Reading a minibinder interface, one trial at a time

How can a helical protein hold on to a surface where charged and oily side chains lie side by side? It has to cover the nonpolar groups without leaving buried charges short of partners. That is the problem posed by this site on a predicted metal-dependent hydrolase from Paulinella, whose sequence here may be just one domain of the protein.

The target: MLNLDLAFEVDCKEYSEEPWTNLIQGPDLWLHLFSHWLRDLETDLFSDSYIETYTLGLRLVNDTEIRLLNKVWRGMDQSTDVLSFPIHECLLLDLIGKDNNKKNISIELGDIIISIDTAARQATEHKYRLEEELHWLASHGMLHLIGFDHPDQKSLNRMLNYQEKLLSKRYHDNSKN

The starting binder, a minibinder of 72 residues: MSEEEMEEAIEEFEELLEEALADASDPEKFRIFRRLRKEALDDFRKNASKEQRHRFRFAIWRSFGKAQRRRQ

The predicted pose of the binder on its target:
Amino acid sequence: MLNLDLAFEVDCKEYSEEPWTNLIQGPDLWLHLFSHWLRDLETDLFSDSYIETYTLGLRLVNDTEIRLLNKVWRGMDQSTDVLSFPIHECLLLDLIGKDNNKKNISIELGDIIISIDTAARQATEHKYRLEEELHWLASHGMLHLIGFDHPDQKSLNRMLNYQEKLLSKRYHDNSKN
Amino acid sequence: MSEEEMEEAIEEFEELLEEALADASDPEKFRIFRRLRKEALDDFRKNASKEQRHRFRFAIWRSFGKAQRRRQ
Repeated sequence: MLNLDLAFEVDCKEYSEEPWTNLIQGPDLWLHLFSHWLRDLETDLFSDSYIETYTLGLRLVNDTEIRLLNKVWRGMDQSTDVLSFPIHECLLLDLIGKDNNKKNISIELGDIIISIDTAARQATEHKYRLEEELHWLASHGMLHLIGFDHPDQKSLNRMLNYQEKLLSKRYHDNSKN
Repeated sequence: MSEEEMEEAIEEFEELLEEALADASDPEKFRIFRRLRKEALDDFRKNASKEQRHRFRFAIWRSFGKAQRRRQ
């Protein structure tokens, strides 16, 4: 059974009525969703590894906060929708594959930071619910933490196809409630 | 871990971060933050509850945000 230690914070009060953006319902909802995604990723990419626990942070912030982070991280003094901040300098797969004698491995993935302000605007433009936009951004951010990158169109297409696979499975779980 | 130890760990990290970023250029700041954060989280997990680990993780981010806003 996959174990995920998810730290969740919301630094933006304007959307506290939505289940995925408040501190009462959000932690369990995000834990369930990320656990499903990590389980799928583990099956597809880490099938021979023995990872006992994943640790991940998710922060929902406003445009002001993410703009400050984007300036330092990307050199762009502007807001953005999502940033991924890995804890390790190398790819996660490289870390897992370096010690095949280890068991019960605990892995720190890093943090995903989403601007709720930007997500809400993008949801309106795309004609999605805020929940749907947040799920898209979170899955995209998680794939970056795992080590997906898109320096060209071919790698971008691979990442987006994989992301769509993750999101389609989540849809079935949500429809039950 | 006691709440006093928790508060001390946060204060120690804030001081360390402010010192490390004081002379850093903007391109260096995330690299320094990533290294300091990894070291702090690795050290912290040994004796802390789950709730304490989460609080510390977010205190680290707040410290970074403060450092970026102090001069703007």

The binder's second helix lies against target V72, W73, F85 and I87. Its third helix crosses the target's strands, near D5, E9, R59 and D111, and reaches a target helix at L68 and L69. All structures and binding outcomes here are computer predictions, with nothing measured. Every substitution is in the binder, and each trial is compared with the parent sequence, the best design up to that point.

Does the R31K + H54F + R57T + R62K variant show enhanced predicted affinity over the parent sequence? Binder R31 grazes target E89, H54 hydrogen-bonds to D5 and touches A7, and R62 pairs with E9. Binder R57 lies on target G57, forms salt bridges with E108 and D111, and hydrogen-bonds to the G110 backbone. No, it is greatly diminished, and the model cannot place the binder reliably. Dismantling R57's polar network is a plausible cause, but no single substitution can be blamed.

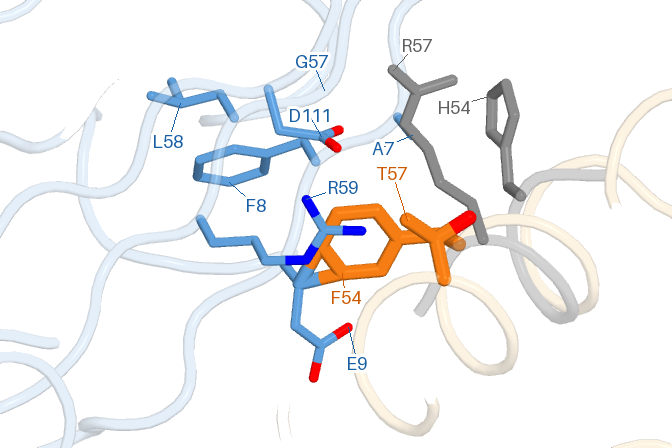
R57T and H54F near target A7, G57 and D111, with old side chains gray, new ones orange and target residues blue. Here and below, any dashes link polar atoms that lie close in one sampled model; the text goes by what most predictions agree on, which may be fewer bonds.

Would K38H, at a lysine resting on target I87, make a stronger or a weaker candidate? Neither; it seems equivalent in the model. Histidine also rests on I87, so this contact apparently does not require lysine. The parent sequence stays.

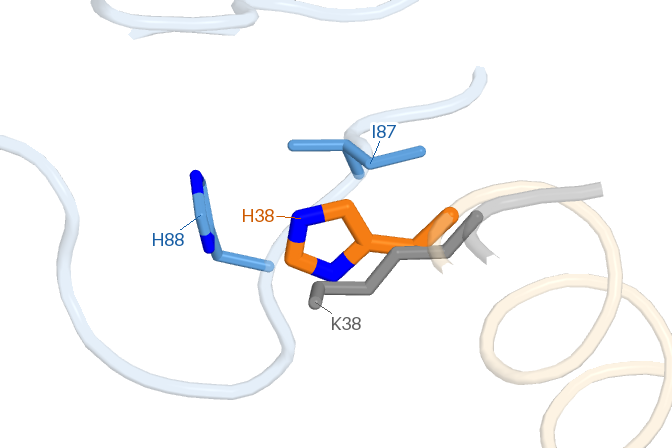
K38H beside target I87 and H88.

What is the verdict on F30E + R34L + R57M + Q68E: a help, a hindrance, or neither? Binder F30 covers target V72, W73 and F85, R34 touches F85, I87 and E89, R57 bridges E108 and D111, and Q68 meets V72. A large hindrance to predicted binding, with no dependable arrangement of the complex. Putting acids against a nonpolar patch could be costly, as could removing R57's charge, and this trial cannot separate the two.

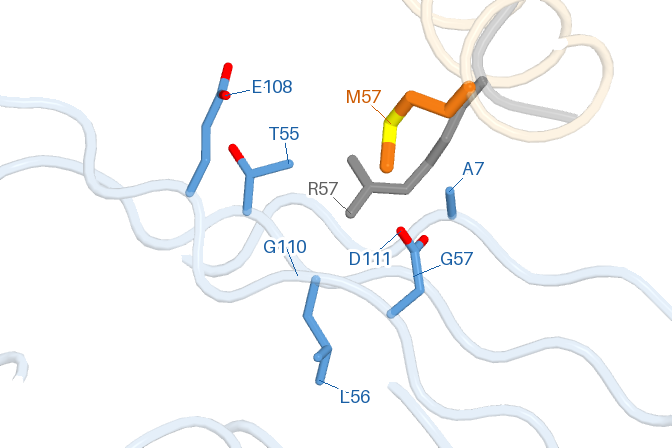
R57M near target G57, E108, G110 and D111.

Is R35W expected to increase affinity, given that R35 has no lasting contact with the target? No; essentially no change is expected. Tryptophan finds no stable partner either, and a large nonpolar ring presumably adds little without a surface to cover.

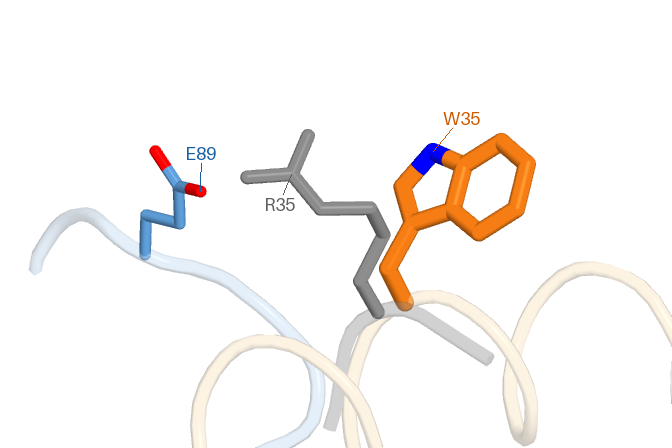
R35W with target E89.

Weaker or stronger: the binder with G65E, at a glycine that makes no regular contact with the target? Much stronger, by prediction, and this becomes the parent sequence. The new glutamate forms a salt bridge with target R59 and lies against target L68 and L69. These gains appear to outweigh its closeness to the target's own E65, a like charge. Replacing glycine may also steady the binder's helix.

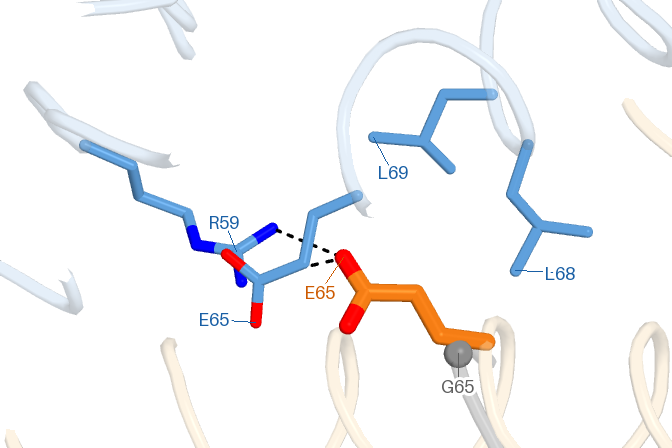
G65E among target R59, E65, L68 and L69.

Could F64M, which replaces a ring lying on target L69 and V72, weaken the interaction? Yes, the model suggests that it does. Methionine leaves those residues for target W73. Binder F33 also reaches W73, and R37 gains hydrogen bonds to the backbone of target F85 and P86, but these seem not to repay the loss of the ring's packing.

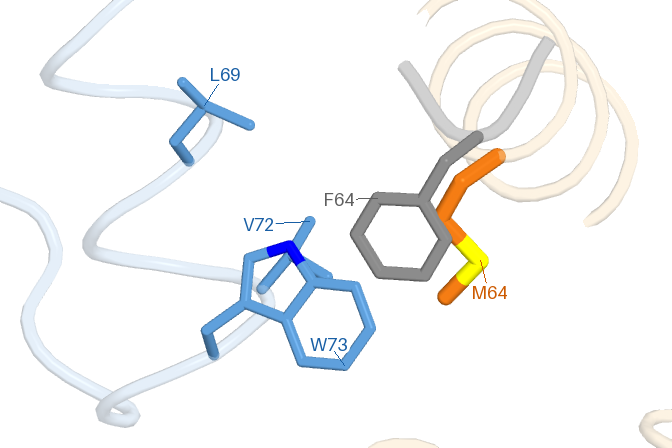
F64M near target L69, V72 and W73.

Does K66R, at a lysine with no persistent target contact, enhance computed affinity? No, it is comparable. Arginine keeps the charge and likewise engages nothing, so the target probably sees little difference.

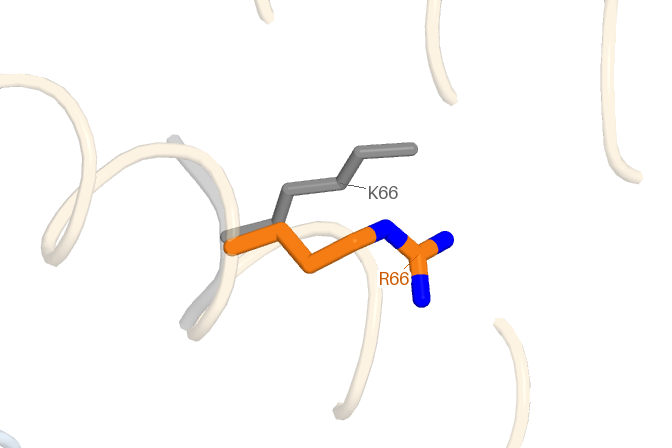
K66R, with no target residue close enough to be drawn.

Would F58Y make a stronger or a weaker candidate? Binder F58 sits on target A7, F8, E9 and R59. Weaker, it seems from the prediction. Tyrosine still touches E9 and now hydrogen-bonds to target D11, but leaves A7, F8 and R59. Binder K50 picks up target D5, while R62 loses its salt bridge to E9. The hydroxyl may draw the ring out of its seat, so that the new hydrogen bond costs more than it returns.

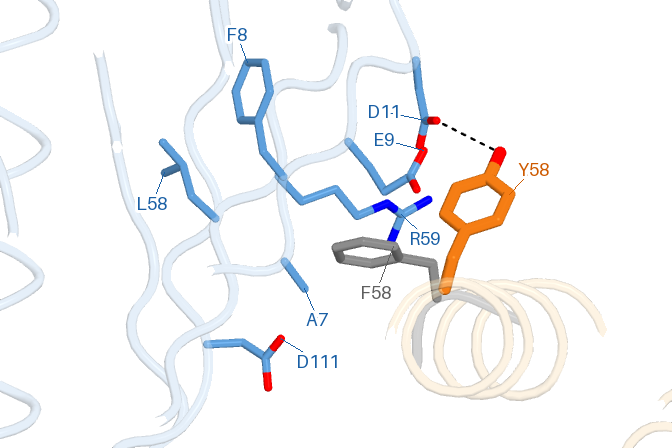
F58Y near target A7, F8, E9, D11 and R59.

Is R37L a help, a hindrance, or neither, when R37 forms a salt bridge with target D111? Neither, really, for predicted binding. Leucine settles against target I87, and binder K50 touches D5. Nonpolar contact may compensate for the lost ion pair, or that pair may contribute little, since binder R57 and W61 also engage D111. R37 is kept.

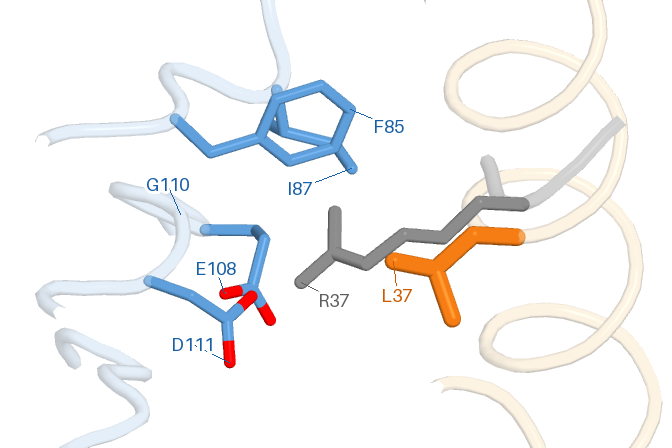
R37L near target F85, I87 and D111.

Is D26M expected to increase affinity, at an aspartate that only brushes target V72? No; about the same affinity is expected. Methionine makes fuller contact with V72, and binder R37 gains a hydrogen bond to the target's F85 backbone. The added contact may be too peripheral to matter, and it is not carried forward.

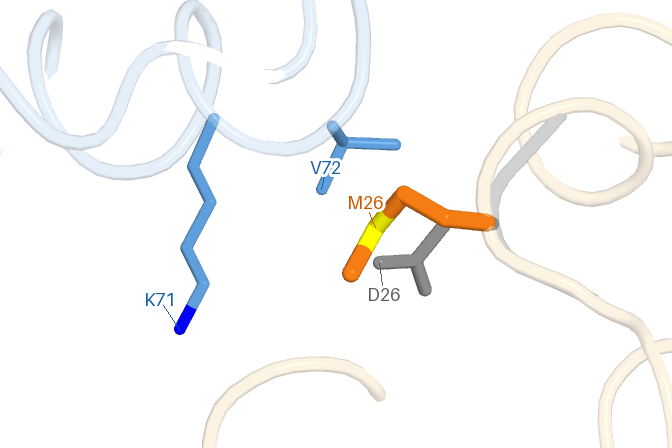
D26M beside target K71 and V72.

Weaker or stronger: the binder with R37H + L41V + R53K + F58I? Binder R37 and R53 pair with target D111 and D5 respectively, L41 skims I87, and F58 covers A7, F8, E9 and R59. Far weaker in the model. H37 moves to target I87, V41 and K53 hardly reach E108 and D5, and I58 retains only E9 and R59. Binder H54 loses its hydrogen bond to D5, and W61 comes off R59. New salt bridges from binder K50 to D5 and R62 to D11 do not rescue it. The loss may be spread over several substitutions.

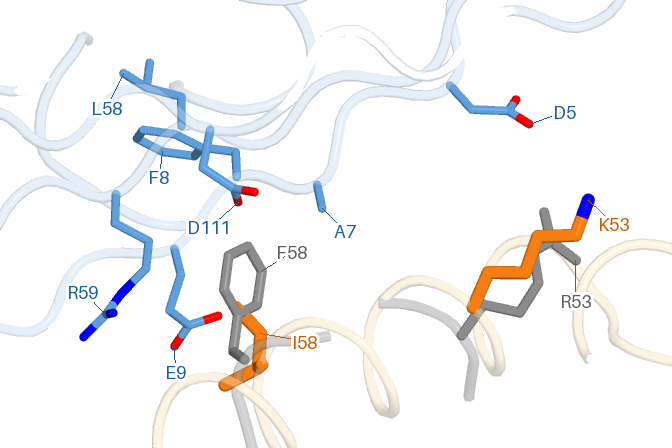
F58I and R53K near target D5, A7, F8, E9 and R59.

Could K29F, at a lysine now in only glancing contact with target V72, weaken the interaction? Yes, it likely does, according to the model. Phenylalanine lies more fully against V72, so the contacts do not explain the decline.

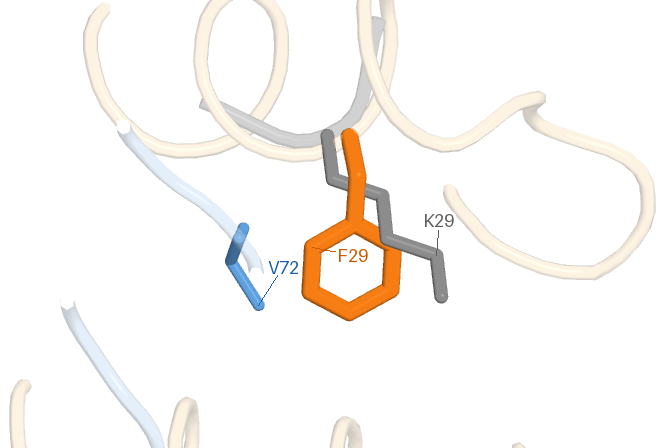
K29F beside target V72.

Does R37E, replacing the arginine paired with target D111, enhance predicted affinity? No, it is sharply diminished. Glutamate puts a negative charge next to D111. Binder K38 loses target I87 and W61 loses R59, although R34 gains a hydrogen bond to the F85 backbone. Because leucine is tolerated here, repulsion is a better explanation than the missing salt bridge alone.

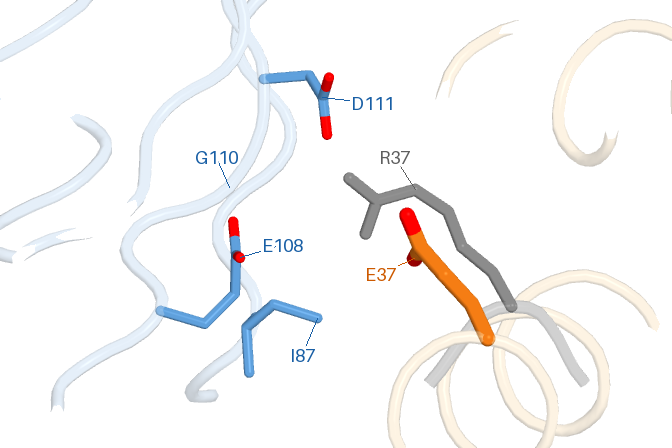
R37E near target I87, E108 and D111.

Would F64N, in place of the ring on target L69 and V72, give a stronger or a weaker candidate? Much weaker, the prediction suggests. Like methionine, asparagine shifts to target W73, as does binder F33. Binder W61 also loses target R59, and R62 comes close to that like charge. A small polar side chain probably replaces the ring even less well than a flexible nonpolar one.

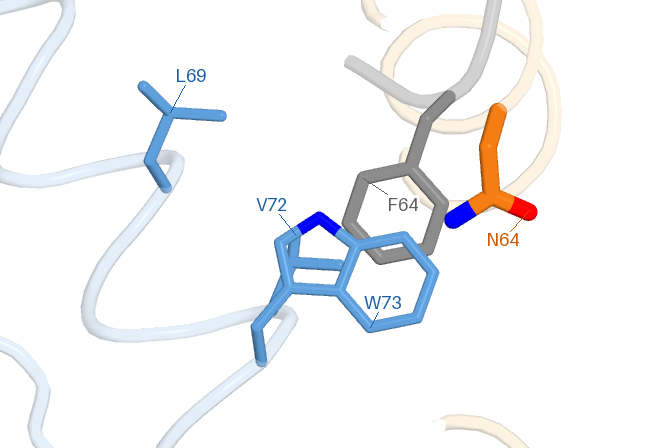
F64N near target L69, V72 and W73.

What is the verdict on K38F + H54Y + F58R + F64Y? Binder K38 touches target I87, H54 meets D5 and A7, F58 spans A7 through E9 and R59, and F64 covers L69 and V72. A severe hindrance to modelled binding, leaving no trustworthy picture of the complex. Arginine at position 58 might repel target R59, and both phenylalanine positions have already proved sensitive, but the individual effects are unknown.

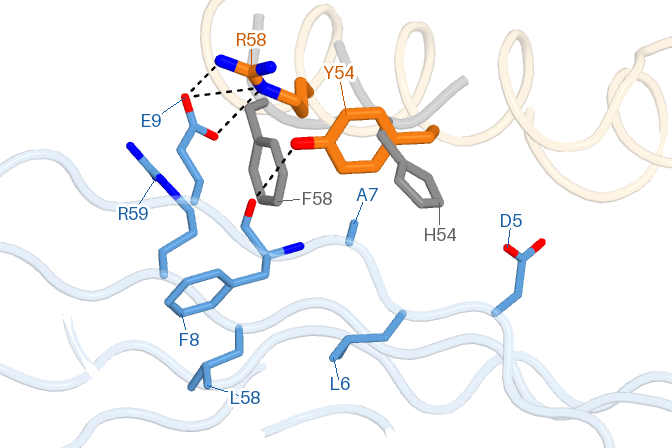
F58R and H54Y near target D5, A7, E9 and R59.

Is F30M expected to increase affinity, where F30 covers target V72, W73 and F85? No; little change is expected. Methionine reaches the same residues, and binder R37 adds hydrogen bonds to the backbone of target F85 and P86. This position seems to need nonpolar bulk without requiring a ring. The parent sequence keeps F30.

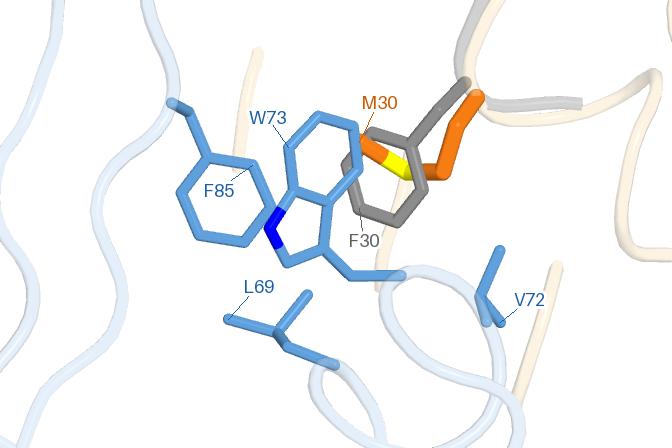
F30M against target V72, W73 and F85.

Weaker or stronger: the binder with I60A, at an isoleucine that makes no sustained target contact? Stronger, by prediction, and it joins G65E in the parent sequence. Alanine does not engage the target either. Binder K50 gains contact with target D5, but that also happens in trials that bring no benefit. The contacts leave this result unexplained, though alanine's preference for helices could help indirectly.

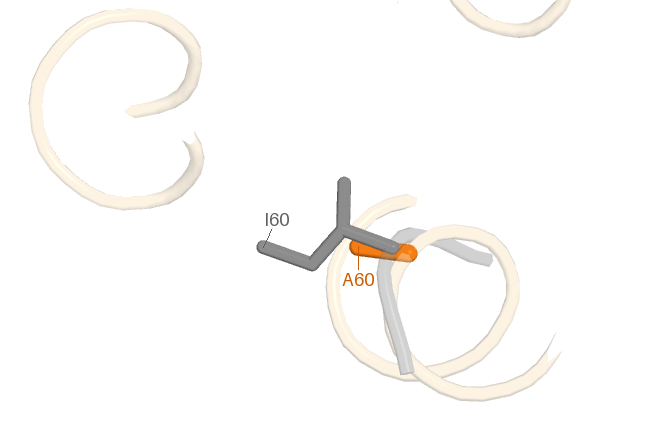
I60A, with no target residue near enough to be shown.

Could F30M + R34L + K38H + Q68L weaken the interaction? In the current parent sequence, F30 covers target V72, W73 and F85, while R34 touches I87 and hydrogen-bonds to the P86 backbone. Binder K38 has no settled contact, and Q68 meets target L68 and V72. Unlikely; the model says it should strengthen it, and all four substitutions are kept. M30 and binder L68 preserve their predecessors' contacts, L34 lies on target F85, and H38 reaches E108, while binder K29 lets go of V72. Leucines may suit these oily surfaces better than polar side chains do. F30M and K38H each made little difference in earlier parent sequences, but neither leucine is tested alone, so the credit belongs to the set.

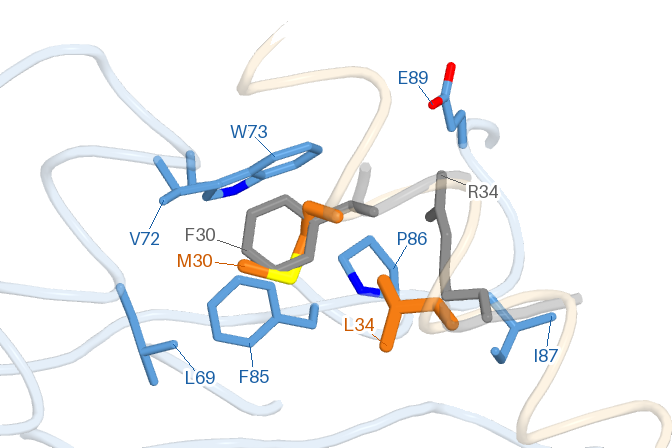
F30M and R34L near target V72, W73, F85, P86 and I87.

The best design overall carries F30M + R34L + K38H + I60A + G65E + Q68L. Its predicted binding is far better than that of the start, and its interface is modelled with confidence.

Its sequence: MSEEEMEEAIEEFEELLEEALADASDPEKMRIFLRLRHEALDDFRKNASKEQRHRFRFAAWRSFEKALRRRQ

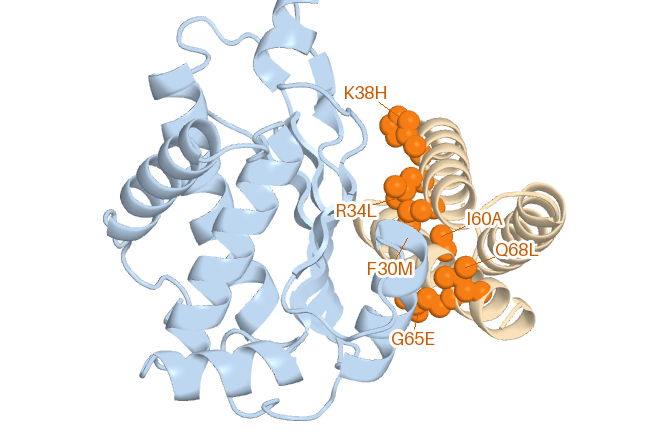
The whole final complex, with the target pale blue, the binder pale orange and side chains that differ from the start as orange spheres.

What does this target want from a binder? The predictions favor a nonpolar core with well-matched charges around it. They favor phenylalanine at binder position 58, over target A7, F8, E9 and R59, and at position 64, against target L69. Binder W61 lies between them, touching target R59, L69, F85 and I113 and hydrogen-bonding to D111; it looks central, though it is never varied. Position 30 accepts phenylalanine or methionine on target V72, W73 and F85. Leucines at binder positions 34 and 68 and histidine at 38 are favored as part of a group, and alanine is preferred to isoleucine at 60.

Among the charges, the predictions most clearly favor glutamate at binder position 65, paired with target R59. The target's acids are met by binder R53 and H54 at D5, R62 at E9, and R57 at E108 and D111, although none of these is tested alone. Position 37 takes arginine or leucine.

The predictions argue against an acid at binder position 37, tyrosine at 58, and a smaller or polar replacement for F64. They also give no reward for extra nonpolar bulk at the margins, which makes little difference at binder positions 26 and 35 and lowers predicted binding at 29.